Target, a transcriptional repressor from Micrococcales: MTIRRTTWQKTAVFEALSQDNIFVSAQELHQKLLFGGQKLGLTTVYRALTDLVEAGQADVLAGEDNEMRYRVCSNEHHHHLICRKCGNAVEFDLDGFEAEVSALAVKHGYKDVAHSIELFGICEKCGMSA

Starting design, a 66-residue minibinder: QRFFEEDNPAIERLGNLLIFRSRRGRDLRFFFDDDGNVWVTLPRGRTFRFTYEQAERLLRLLIAAQ

The two are predicted to dock like this:
Amino acid sequence: MTIRRTTWQKTAVFEALSQDNIFVSAQELHQKLLFGGQKLGLTTVYRALTDLVEAGQADVLAGEDNEMRYRVCSNEHHHHLICRKCGNAVEFDLDGFEAEVSALAVKHGYKDVAHSIELFGICEKCGMSA
Amino acid sequence: QRFFEEDNPAIERLGNLLIFRSRRGRDLRFFFDDDGNVWVTLPRGRTFRFTYEQAERLLRLLIAAQ
């Protein structure tokens, strides 16, 4: 029982998280899983998501209400404009900026440089409600 | 003020840096700057800005998952 739920539950959470390219809360993901016919509790979803973060398979950030939001890690260098109210994410690229940052790293002799740029705001839909 | 006053064997403190030592995955790093932000570096190297309250909530989830 426990072994079966642990294995399939983590897989189900990962697959559900992978379907959308947005940051979602555990509660939102739990509802999506229940709607899809998966029988697992919210506590199990939190545990699976946390395990995915520890494994490097998901990223986590905090929303406005201290609600944790999760997304599957991407290998592509895409940046996001994220609504801190609903988690909607707009992908964008900073190609000119990426070149300048790379040149800066080389100038100072740094190797294996990484960066992350995420913008947080209130989307049009959430702004109309305020 | 000391962030996350509870002692836990998974937590190592090094000045303005707190490291969560995962037993099942990779470590997470919490860096406290002078402006009251907590910069959390995730296992894949991405770093996100958290408030103290937000970082505490994440750390509690990590501990509970052990």

Binding has not been measured here, and every structure and outcome below is a computed prediction.

## Candidate 1: L42Y

Q: L42, on strand 4 of the binder, rests against the target's D59 and V60. What happens when it becomes tyrosine?

A: The mutation is predicted to be harmful, and the starting design remains the current lead. The binder can no longer be placed on the target with confidence. A plausible reason is that the space beside this target strand fits a leucine but not a rigid aromatic ring.

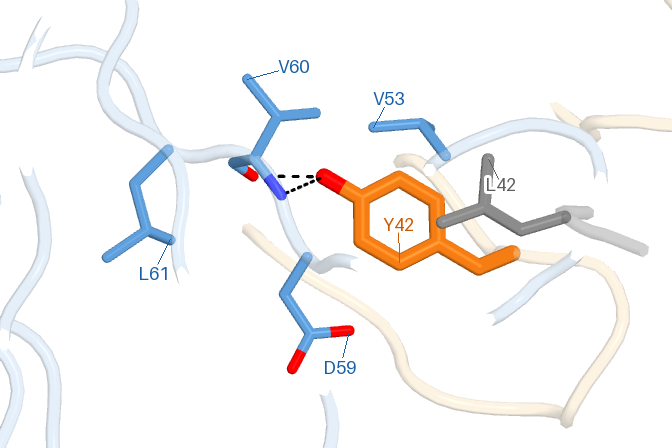
L42Y, with the old side chain in gray, the new one in orange, and target residues V53, D59, V60 and L61 in blue. Throughout, dashed lines are the polar contacts of just the one model drawn; the text counts only contacts that most of the models share.

## Candidate 2: L62K

Q: L62, on binder helix 1, touches T50 and E54 in a target helix. How does a lysine fare there?

A: Predicted binding is reduced, and L62 stays. No reliable complex emerges, although a lysine might in principle pair with the target's E54. The leucine's nonpolar packing probably matters more than that possible attraction.

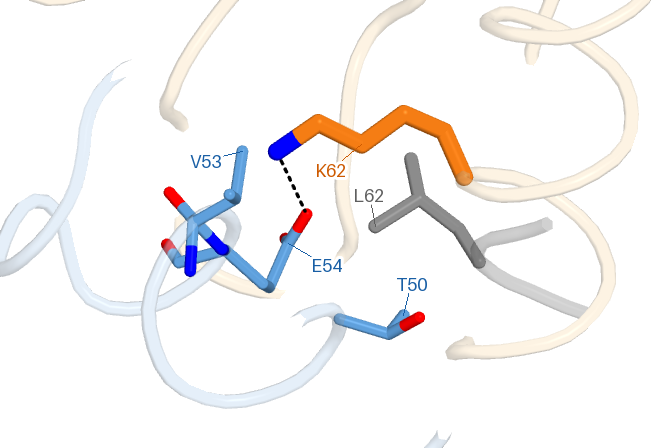
L62K beside target residues T50, V53 and E54.

## Candidate 3: L58F

Q: The binder's L58, also on helix 1, lies against the target's V60 and M68. What does phenylalanine do in its place?

A: Predicted binding is essentially unchanged, so the mutation is not adopted. F58 keeps the leucine's partners and also reaches the target's V53. This hydrophobic patch seems to have room for a larger side chain without rewarding it.

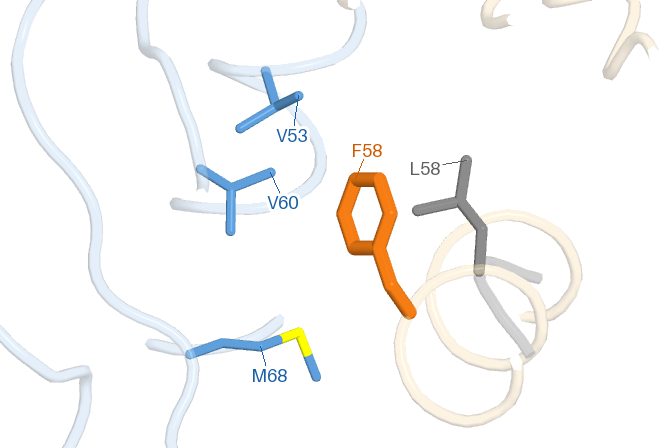
L58F with target residues V53, V60 and M68.

## Candidate 4: W39Y

Q: W39, on binder strand 4, makes no consistent contact with the target. Does changing it to tyrosine matter?

A: The modelled interaction gets stronger, and this candidate becomes the current lead. Y39 has no lasting target contact either, and the binder's R57 stops touching the target's M68. These contacts do not explain the gain, which may come indirectly through the binder's own fold.

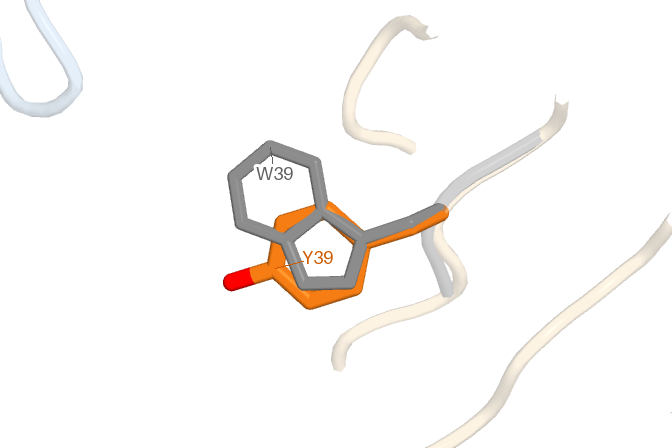
W39Y, with the old binder laid onto the new pose and no target residue close enough to draw.

## Candidate 5: R44V

Q: R44 sits in the binder loop between strands 4 and 5, against the target's G56 and C73. What follows from replacing it with valine?

A: The mutation is predicted to be harmless but brings no clear gain, so R44 stays. V44 touches only C73. Elsewhere, the binder's R46 settles against target D59 and loses a salt bridge to target E118, while target M68 gains contact with binder L61 and loses it with binder F50. The long, charged side chain at position 44 appears dispensable.

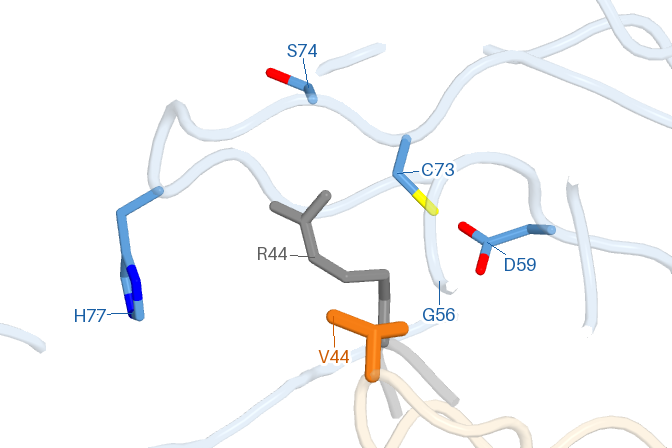
R44V among target residues G56, D59, C73, S74 and H77.

## Candidate 6: T47Y

Q: T47, on binder strand 5, has no regular partner on the target. What is the effect of a tyrosine here?

A: The predicted effect is strongly negative, and the current lead stands. The binder's placement becomes uncertain, so no contacts explain the result. The much larger ring may disturb strand 5, whose neighboring R46 and F48 both meet the target.

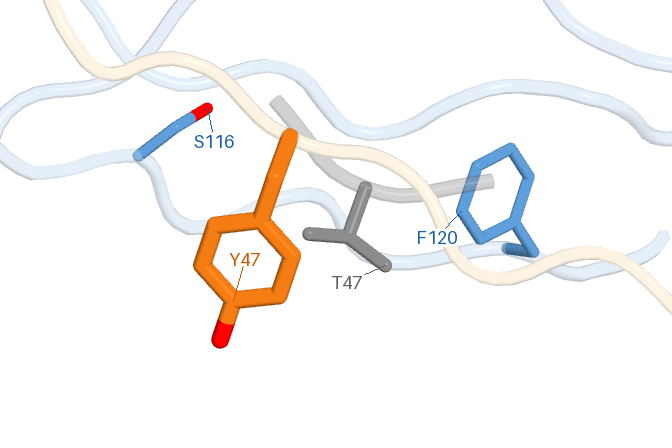
T47Y with target residues S116 and F120.

## Candidate 7: F50I

Q: F50, further along binder strand 5, covers the target's V60, L61, A62 and M68. How does isoleucine compare?

A: The modelled interaction gets much weaker, and F50 is retained. No dependable binding arrangement is found. Isoleucine is also hydrophobic, but its shorter, branched shape probably cannot span the target strand as a flat ring does.

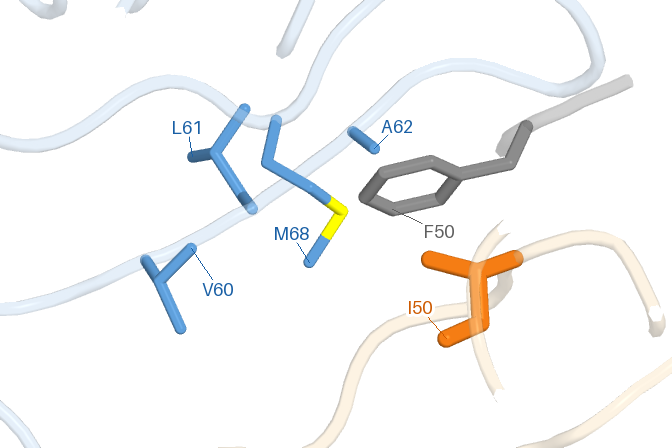
F50I beside target residues V60, L61, A62 and M68.

## Candidate 8: L42Y

Q: In the current lead, which carries Y39, the binder's L42 still contacts the target's D59 and V60. What does L42Y do in this setting?

A: Predicted binding is greatly reduced, and the mutation is again set aside. As before, the complex cannot be modelled with confidence. A loss in both backgrounds suggests that the ring itself fits poorly here.

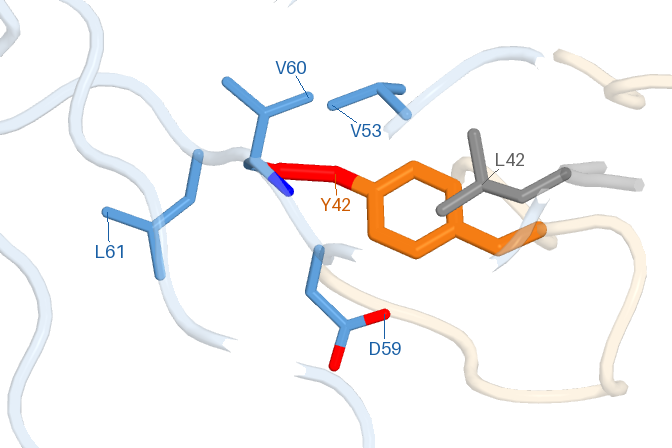
L42Y with target residues V53, D59, V60 and L61.

## Candidate 9: Q54V

Q: Q54, on binder helix 1, touches the target's A62 and forms a hydrogen bond with its N66. What happens with valine instead?

A: The modelled interaction gets much stronger, and Q54V joins W39Y in the current lead. V54 nestles against the target's A62, N66 and M68, while the binder's F50 loses contact with M68. A compact nonpolar group probably suits the alanine and methionine better than a flexible amide does, and the lost hydrogen bond may be worth little where water can replace it.

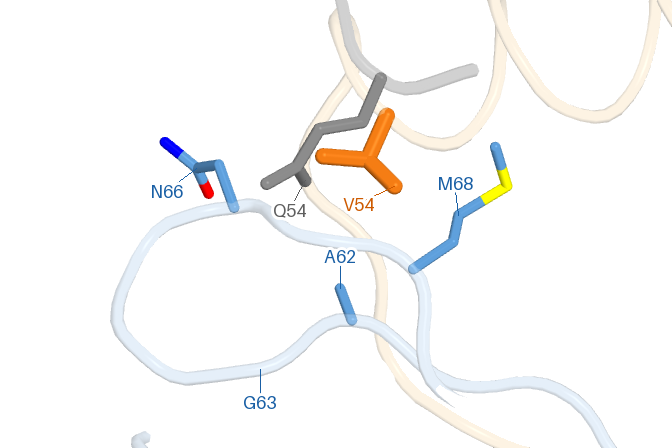
Q54V among target residues A62, G63, N66 and M68.

## Candidate 10: F50Y

Q: The binder's F50 now lies along the target's V60, L61 and A62. What comes of adding a hydroxyl group to make tyrosine?

A: This is predicted to be very harmful, so the current lead keeps F50. Y50 still touches target L61 and A62, but forms a hydrogen bond to the V60 backbone in place of packing against that residue. Burying the hydroxyl may cost more than the bond returns. Together with F50I, this points to a need for a ring that is wholly nonpolar.

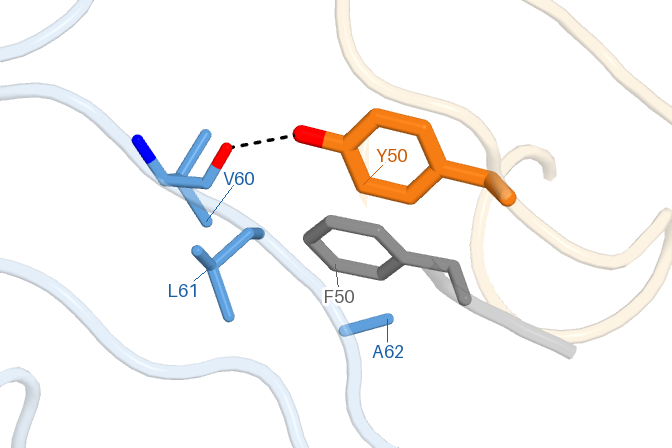
F50Y next to target residues V60, L61 and A62.

## Candidate 11: R44S

Q: In the current lead, the loop residue R44 leans on the target's G56 and makes a hydrogen bond to its backbone. How does serine fare?

A: Predicted binding is improved, and R44S is carried forward with W39Y and Q54V. S44 forms a hydrogen bond with the target's D59, and the binder's P43 no longer touches G56. Since valine makes no difference in the earlier lead, the gain plausibly comes from the short polar side chain reaching D59, beyond simply removing the arginine.

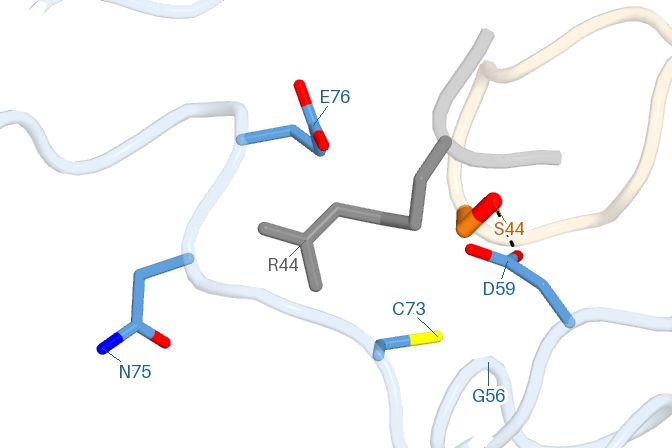
R44S with target residues G56, D59, C73, N75 and E76.

## Candidate 12: F20S

Q: F20, on binder strand 2, only grazes the target's E54. What happens when it becomes serine?

A: The predicted effect is large and negative, and F20 stays. The variant has no well-defined position on the target. So slight a contact hardly accounts for the loss, and it is more likely that the ring supports the binder's own structure.

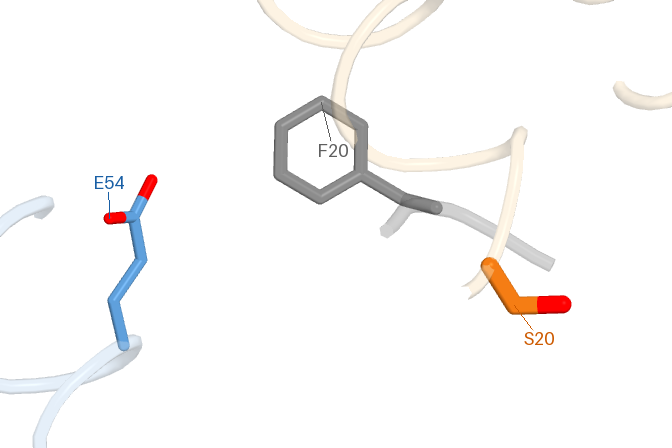
F20S and target residue E54, with the variant laid onto the earlier design's pose.

## Candidate 13: L61I

Q: The binder's own L61, on helix 1, meets the target's Y46 and M68. Does its isomer isoleucine behave differently?

A: The modelled interaction gets weaker, so the leucine is kept. I61 contacts the target's T50 instead, and the binder's L62 loses its contact with T50. Branching closer to the backbone probably leaves isoleucine unable to bridge Y46 and M68, and it is generally less favorable in a helix.

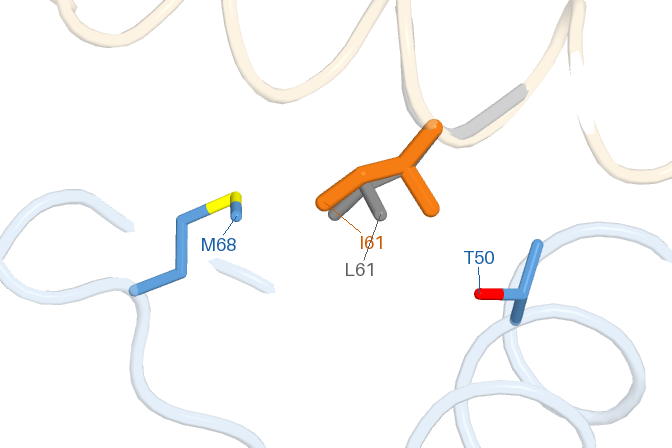
L61I with target residues T50 and M68, the old binder laid onto the new pose.

## Candidate 14: Y39W

Q: The binder's Y39 still has no persistent contact with the target. What does restoring the original tryptophan do?

A: Predicted binding is about the same, and the current lead keeps Y39. W39 makes no steady contact either. The earlier advantage of tyrosine may depend on the rest of the sequence and matter less with V54 and S44 present, but the contacts offer no explanation.

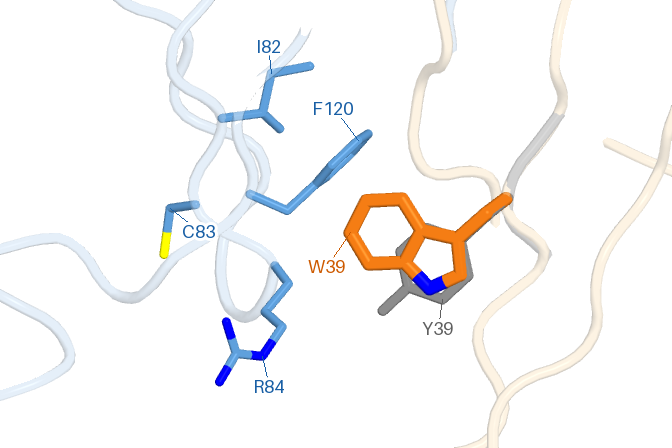
Y39W with target residues I82, C83, R84 and F120, the old binder laid onto the new pose.

## Candidate 15: L42Q

Q: The binder's L42 continues to sit against the target's D59 and V60. How does glutamine do at this position?

A: The mutation is predicted to be harmless, though no better, so L42 stays. Q42 touches V60 and forms a hydrogen bond to its backbone, while the binder's R46 gains one to the target's S116. Set beside the tyrosine results, this suggests that size and flexibility matter more here than polarity.

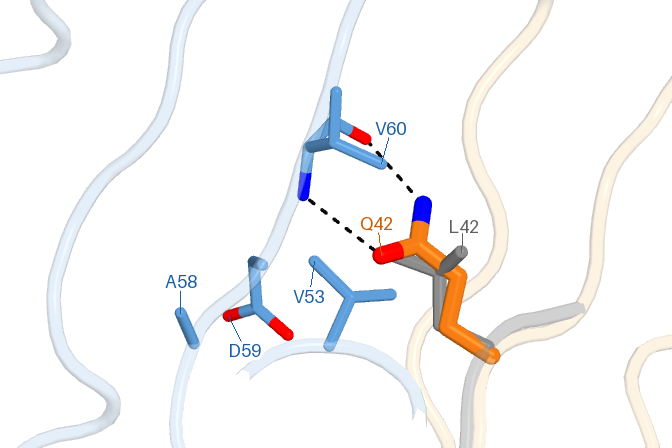
L42Q with target residues V53, A58, D59 and V60, the old binder laid onto the new pose.

## Candidate 16: P43F

Q: P43, in the binder loop after strand 4, rests on the target's V53 and E54. What is the effect of phenylalanine?

A: Predicted binding is sharply reduced, and the proline is retained. F43 touches the same residues, but other contacts shift. The binder's R26 trades its backbone hydrogen bond with target E54 for a bond to the backbone of target A55, and binder S22 comes to lie against E54. On the binder's helix, L61 loses target Y46 and L62 loses target E54. The bulky ring, or the loss of proline's stiffness, may change how the binder sits on the target helix.

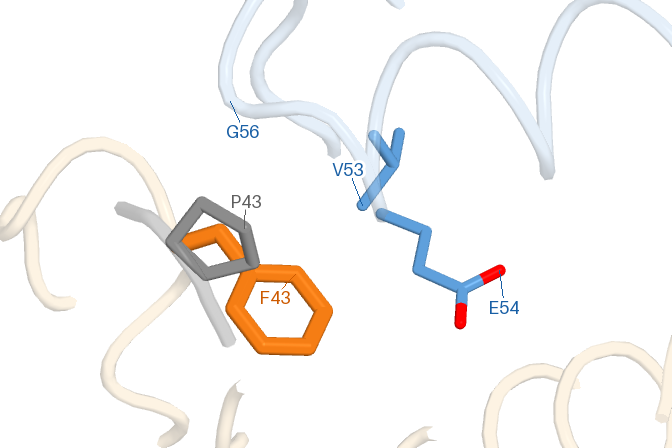
P43F beside target residues V53, E54 and G56.

## Candidate 17: F31D

Q: F31, on binder strand 3, makes no sustained contact with the target. What does aspartate do there?

A: The modelled interaction gets far weaker, and the current lead stays as it is. The prediction gives no trustworthy placement for the binder. F31 may belong to the binder's hydrophobic core, where a charged group would destabilize the fold.

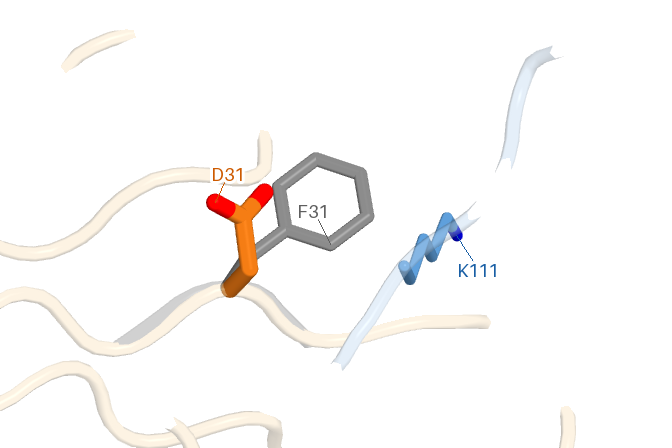
F31D and target residue K111, with the variant laid onto the earlier design's pose.

## What the predictions favor

The best design overall is candidate 11, which carries W39Y, R44S and Q54V. Its interface is modelled with confidence, and its predicted binding is greatly improved over the start.

Final sequence: QRFFEEDNPAIERLGNLLIFRSRRGRDLRFFFDDDGNVYVTLPSGRTFRFTYEVAERLLRLLIAAQ

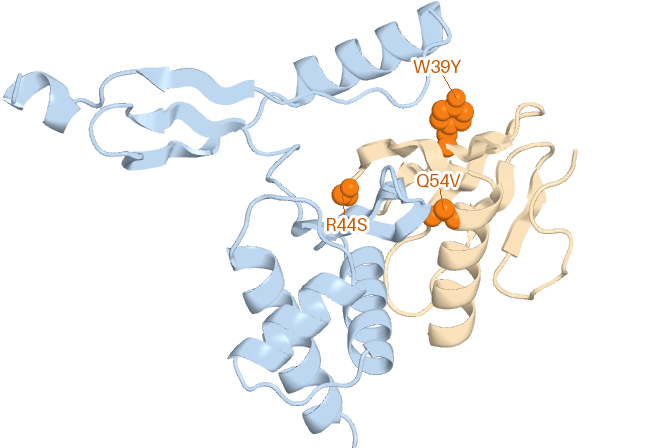
The whole final complex, with the target in pale blue, the binder in pale orange, and side chains that differ from the start as orange spheres.

The predictions favor a binder that covers the target's strand residues D59 to A62, along with M68, with a closely fitted nonpolar surface. Binder residues L42, F48, F50, V54 and L58 supply it. Among the residues tried, position 50 needs phenylalanine and position 54 does best with a compact valine. Position 58 accepts leucine or phenylalanine, and position 42 leucine or glutamine.

Against the target helix from Y46 to E54, the predictions favor proline at binder position 43 and leucines at 61 and 62. Polar contacts complete the site, with binder S44 bonding to target D59, binder R24 pairing with target D51, and binder S22, R26 and Q66 engaging target E54. Of these polar positions, only 44 is varied here.

The models argue against aromatic rings at binder positions 42, 43 and 47, isoleucine or tyrosine at 50, isoleucine at 61 and lysine at 62. They also favor keeping the binder's F20 and F31, which have little or no contact with the target but probably hold the binding surface in shape.